Design review of a minibinder against a Ruegeria alcohol dehydrogenase domain protein

The starting design was a 71-residue minibinder with three helices and a C-terminal strand. Its target was an alcohol dehydrogenase catalytic domain-containing protein from Ruegeria, possibly represented by just one domain. Nothing was measured experimentally: all structures and binding effects are computational predictions.

Target sequence: MPFAVEITQTGKPDVLRETDKATPTPDAGEILIRNKAGAVNFIDTIIRRGEMPEGMMPDLPHTPGVEGAGLVEVLGKGVEGFSVGDRVAWMGPIGAGGYGTHSVIAAPYVTRLAETVDF

Starting design: MKDYEKMTTLETIIELSKEIEAASADGVDIEEYIDLFMEFLKGMSPFEYRRKVREKFGEKNLARFFIKINN

Predicted structure:
């Protein structure tokens, strides 16, 4: 079941909530990744606390997470250099949703991993 | 001591969030960090971003990884 860990308000870590999410669809130049691993980054905690400069806070609800790793699920139109099922890592923008089961990431931010690398 | 293998994804993210906040409480200039992250979004490679983070802020634990976001 696709899901994400999101915030609906800023605050302490206890504002994080799990919710079901529809799988998104990549646009041209983007890759849908089924995440197997993610990361908590310091930027995530700043956003969660509401401590970003005015105008830099994402709209709520927000799914944090600016990096992850997993499998290519769908390639957007025009994407070259990847195949469905490739093992990849990515680091992308605020809103990439690395705390969720699926992320849509522009292809330049995605890197293929060696088959022997664990996520 | 936490046993992350027995925890849900939500529980894990909460605990890692607490760990990062504790590790970063001393000496990280939030404005400088945000500025560097924004430079990454403008087109800096992830490799260069991480290198600059280490240069400016040291080996502080500013990221914690977790596994099994999909079962």

Residues are the binder's unless marked as the target's. Helix 1 ran from target F3 and V5 across target V40 and F42, with E21 pairing with target R48 and R49. Helix 2 covered target F42, I43 and I46, helix 3 reached target M91 and E67, and the strand formed backbone hydrogen bonds with target K36, G38 and V40. Each mutant was built on the best design so far, called the template.

1. Relative to the template, F37L/L62D/A63S/I67R made a poorer predicted binder. F37 had rested against target I43, V66 and I94, whereas the smaller leucine found no steady partner, a plausible cause of the decline. S63 gained hydrogen bonds to target N41 and E67, while D62 and R67 added little contact.

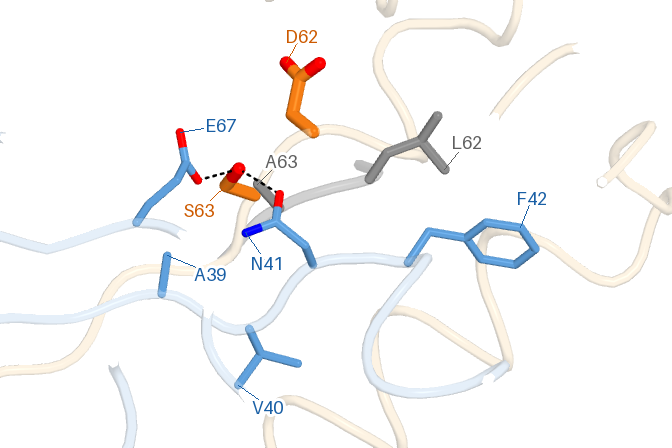
A63S and L62D near target V40, N41, F42 and E67, with old side chains gray, new ones orange and target residues blue. Dashes in these pictures mark polar contacts in a single prediction; the description keeps to bonds found in a majority of the models.

2. The predicted effect of R64K/I67Y on binding was a large reduction. K64 formed a salt bridge with target E67, and the backbone bond to target V40 passed to F65. Y67 lay along target G38, A39 and V40, which I67 had not reached. F37 lost target I94 and P46 lost target M91, but the contacts did not single out either swap.

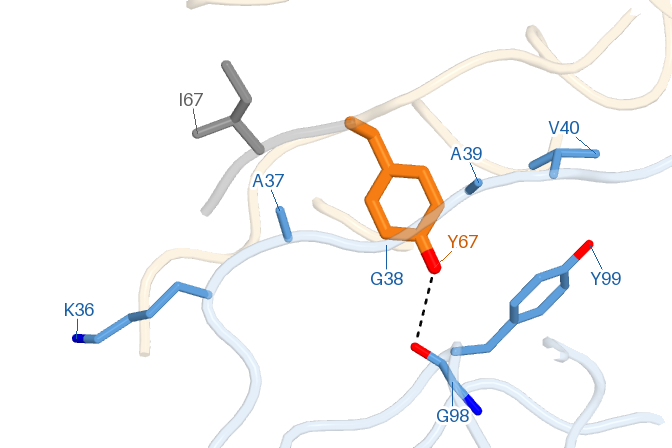
I67Y beside target G38, A39, V40 and G98.

3. With I13K/F37I, predicted target engagement fell far below the template's, and the mutant could not be placed reliably. I13 had sat among target V5, V40 and Y99, a hydrophobic site probably ill suited to a charge. Losing the F37 ring may also have contributed.

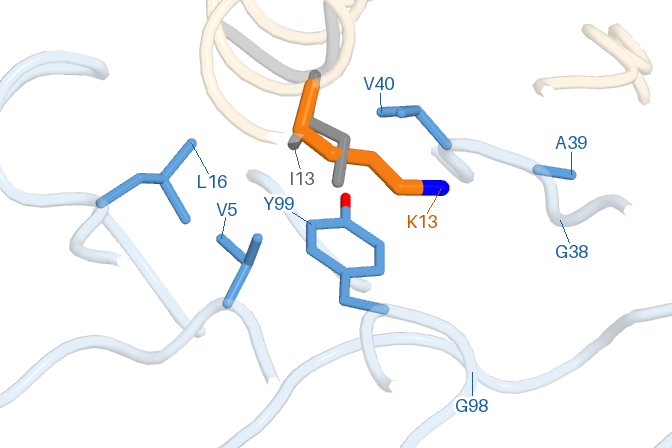
I13K with target V5, V40 and Y99.

4. Predicted affinity after T9F/L10D/F40M/F65H stood below the template's. L10 had covered target V5, L16 and R17; D10 abandoned them and lay near target E18, where like charges probably repelled. F9 extended from target F3 to V5 and Y99, M40 kept target M91, and H65 exchanged side-chain packing for a backbone bond to target V40.

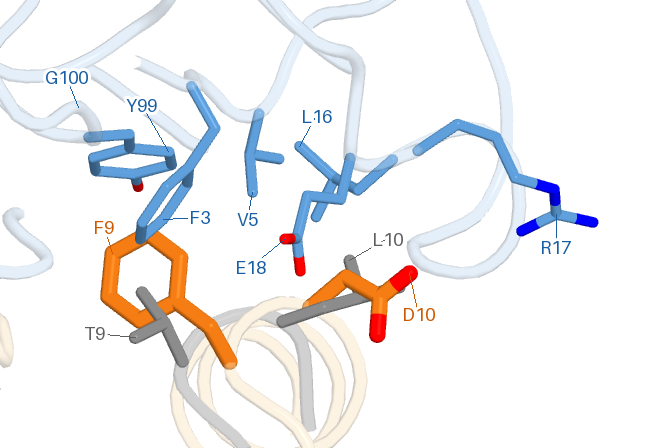
L10D and T9F among target F3, V5, L16, E18 and Y99.

5. I20M/Y49K made a much poorer predicted binder than the template. M20 added target V40 and T45 to the contacts of I20. K49 stayed against target M91 and bonded to target N41 and E67, but R50 lost its own salt bridge to target E67. The lysine may merely have displaced an existing charge pair, at the cost of an aromatic ring.

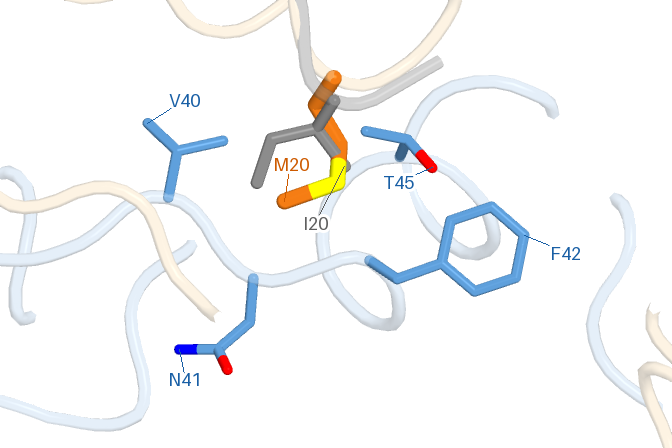
I20M against target V40, N41, F42 and T45.

6. The computed effect of I34E/F66S/I69F/N70Q on binding was a reduction. E34 kept the neighbors of I34, target I46, M52 and P53, putting a probably unwelcome carboxylate on a nonpolar patch. S66 lost the grip of F66 on target G38 through V40, though I67 took over the backbone bond. F69 spread to target F3 and Y99, and Q70 made no lasting contact.

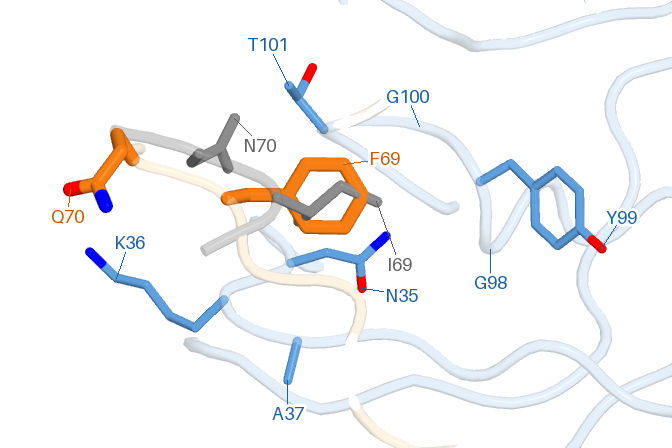
I69F and N70Q near target N35, K36, Y99 and T101.

7. With S24A/A63L/I67Y/I69V, predicted engagement improved, and this mutant became the template. A24 stayed against target F42, and L63 joined it, adding a backbone bond that A63 had lacked. Y67 lay along target G38 through V40, V69 kept the backbone bond to target K36, and R64 paired with target E67. Fuller coverage of target F42 may have helped, but no swap was isolated, and I67Y had also been in the much poorer mutant 2.

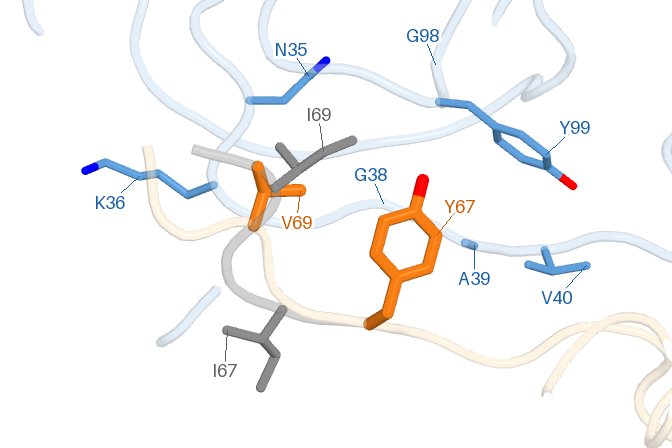
I69V and I67Y along target K36, G38, A39 and V40.

8. Modelled affinity after I13F/K18H/A24K/L63Y stood far below that of the new template. Y63 lost both the packing and the backbone bond that L63 had made with target F42. F13 and K24 kept their predecessors' partners, and H18 settled against target P13. The larger side chains at 13, 24 and 63 may have fitted less well.

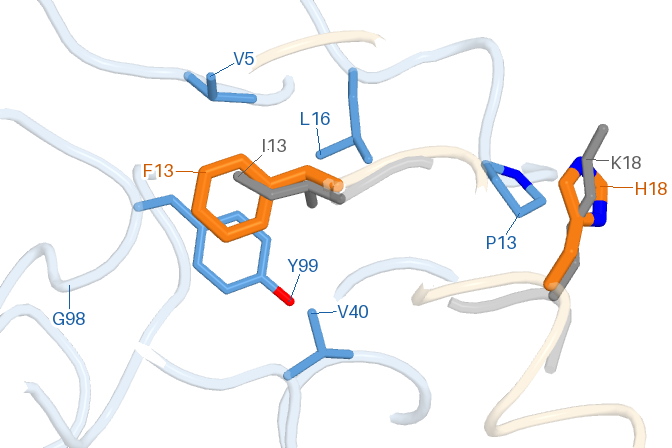
I13F and K18H with target V5, P13, V40 and Y99.

9. Relative to the template, T9E/I20M/V28E/Y49V made a far weaker predicted binder. E28 lost target F42 and V49 lost target M91, suggesting a cost in hydrophobic coverage. E9 gained a hydrogen bond to the backbone of target G100. M20 again reached target T45, and again the extra contact accompanied a large decline.

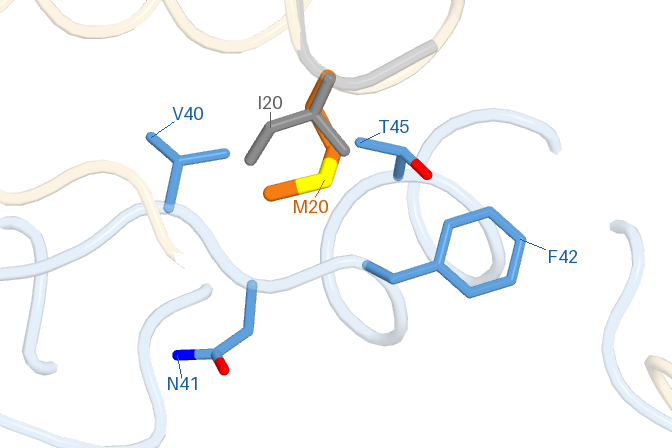
I20M beside target V40, N41, F42 and T45.

10. The predicted effect of L10M/A24V on binding was a large reduction. M10 traded target L16 for E18. V24 still met target F42, but V28 no longer did, so the branched valine may have crowded that spot. These modest contact changes did not fully explain so large a drop.

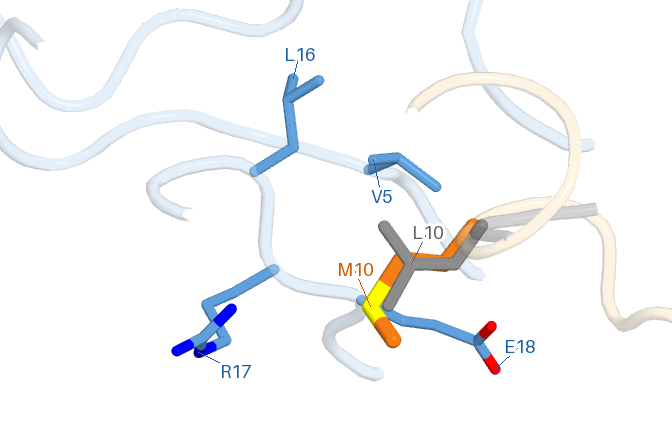
L10M near target V5, L16, R17 and E18.

11. Computed engagement with E21D/K68E was reduced against the template. D21 kept the salt bridges to target R48 and R49 but lost target T45, suggesting that length mattered as well as charge. K68 had only grazed target K36 and A37, and E68 had no steady partner.

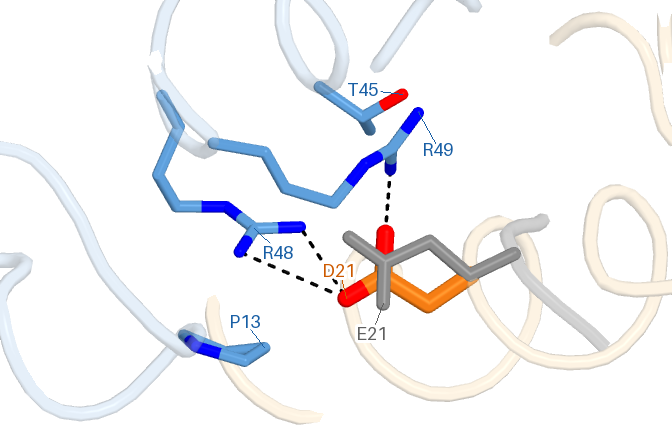
E21D facing target T45, R48 and R49.

12. Predicted affinity after L16I/I34Y/V69I/N71I stood far below the template's. N71 had tied the binder's tail to target R34, N35, K36 and T101 through hydrogen bonds; I71 only brushed target R34, probably a costly loss. Y34 gave up target I46 for M56, while I16 and I69 retained their predecessors' contacts.

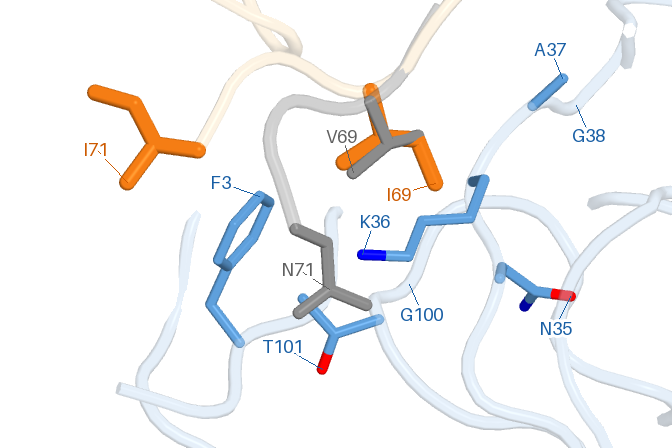
V69I and N71I near target N35, K36, A37 and T101.

13. I13D/I30F/F40I/F66L made a much poorer predicted binder, with no trustworthy placement on the target. The replaced residues had met target V5, V40 and Y99 (I13), F42 and I46 (I30), M91 (F40) and A39 (F66). As in mutant 3, a charge at position 13 was a likely culprit, though other swaps came with it.

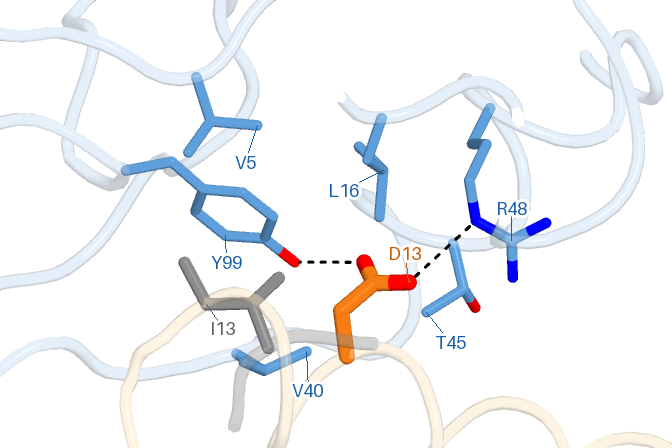
I13D with target V5, V40 and Y99.

14. The predicted effect of F40L/F65W on binding was about neutral, and the template was kept. L40 held target M91 as F40 had. W65 spread over target A37 through A39, E67 and G68, but lacked the backbone bond of F65 to target V40, and Y49 lost target M91. Gains and losses may have cancelled.

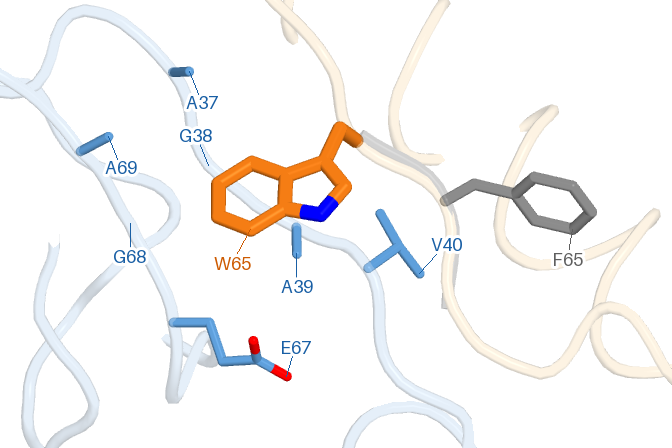
F65W over target A37, G38, A39, E67 and G68.

15. With Y49F/F66V, predicted engagement improved, and both swaps were carried into the template. F49 stayed against target M91, where a ring without a hydroxyl may have better suited the nonpolar methionine. V66 only skimmed target G38 and A39, whereas F66 had rested on the latter. No new contact explained the gain.

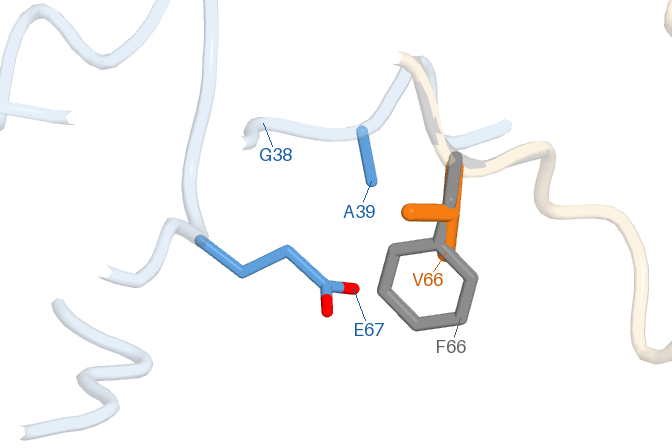
F66V near target G38, A39 and E67.

16. Modelled affinity after K68F/V69D stood far below the template's. K68, which in this template paired with target D118, became a phenylalanine that took over the backbone bond of V69 to target K36. D69 had no steady partner, and L62 replaced L63 at target F42. The strand appeared to have slipped by one residue, perhaps to bury the ring and expose the aspartate.

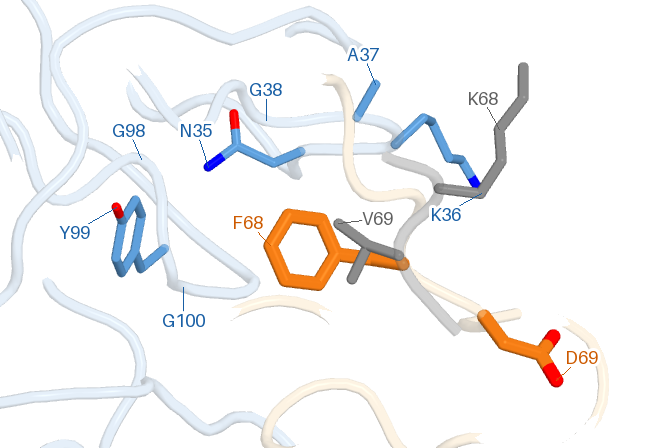
K68F and V69D near target K36, A37 and Y99, with the old binder laid onto the new pose.

The best design was mutant 15, which differed from the start by S24A/Y49F/A63L/F66V/I67Y/I69V. It was predicted to bind far better than the starting design, with a confidently modelled interface.

Final design: MKDYEKMTTLETIIELSKEIEAAAADGVDIEEYIDLFMEFLKGMSPFEFRRKVREKFGEKNLLRFVYKVNN

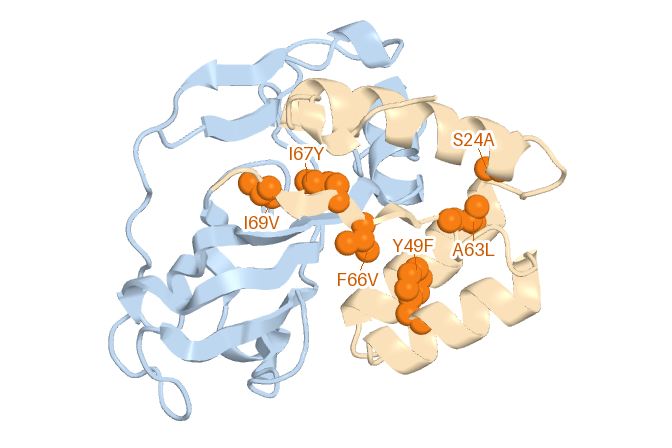
The whole final complex, with the target pale blue, the binder pale orange and side chains that differ from the start as orange spheres.

Since swaps always came in groups, preferences at single positions remain inferences. The predictions favored a mostly hydrophobic helical face: L10 and I13 around target V5, I20 at target V40 through F42, I34 at target I46 and M52, and F37 at target I43, V66 and I94. Target F42 was best covered with a small A24 alongside V28 and L63. Target M91 suited an aromatic residue at 49, with phenylalanine or leucine at 40.

The predictions also favored a full-length glutamate at 21 for target R48 and R49, with R50 and R64 meeting target E67 and K68 meeting target D118. The strand did best paired with target K36 through V40, carrying Y67 and V69 and ending in a polar N71. They disfavored charges at the hydrophobic positions, especially 13, as well as methionine at 10 or 20, bulk at 24, and loss of the ring at 37 or 49. A side chain that touched more of the target was often no sign of better predicted binding.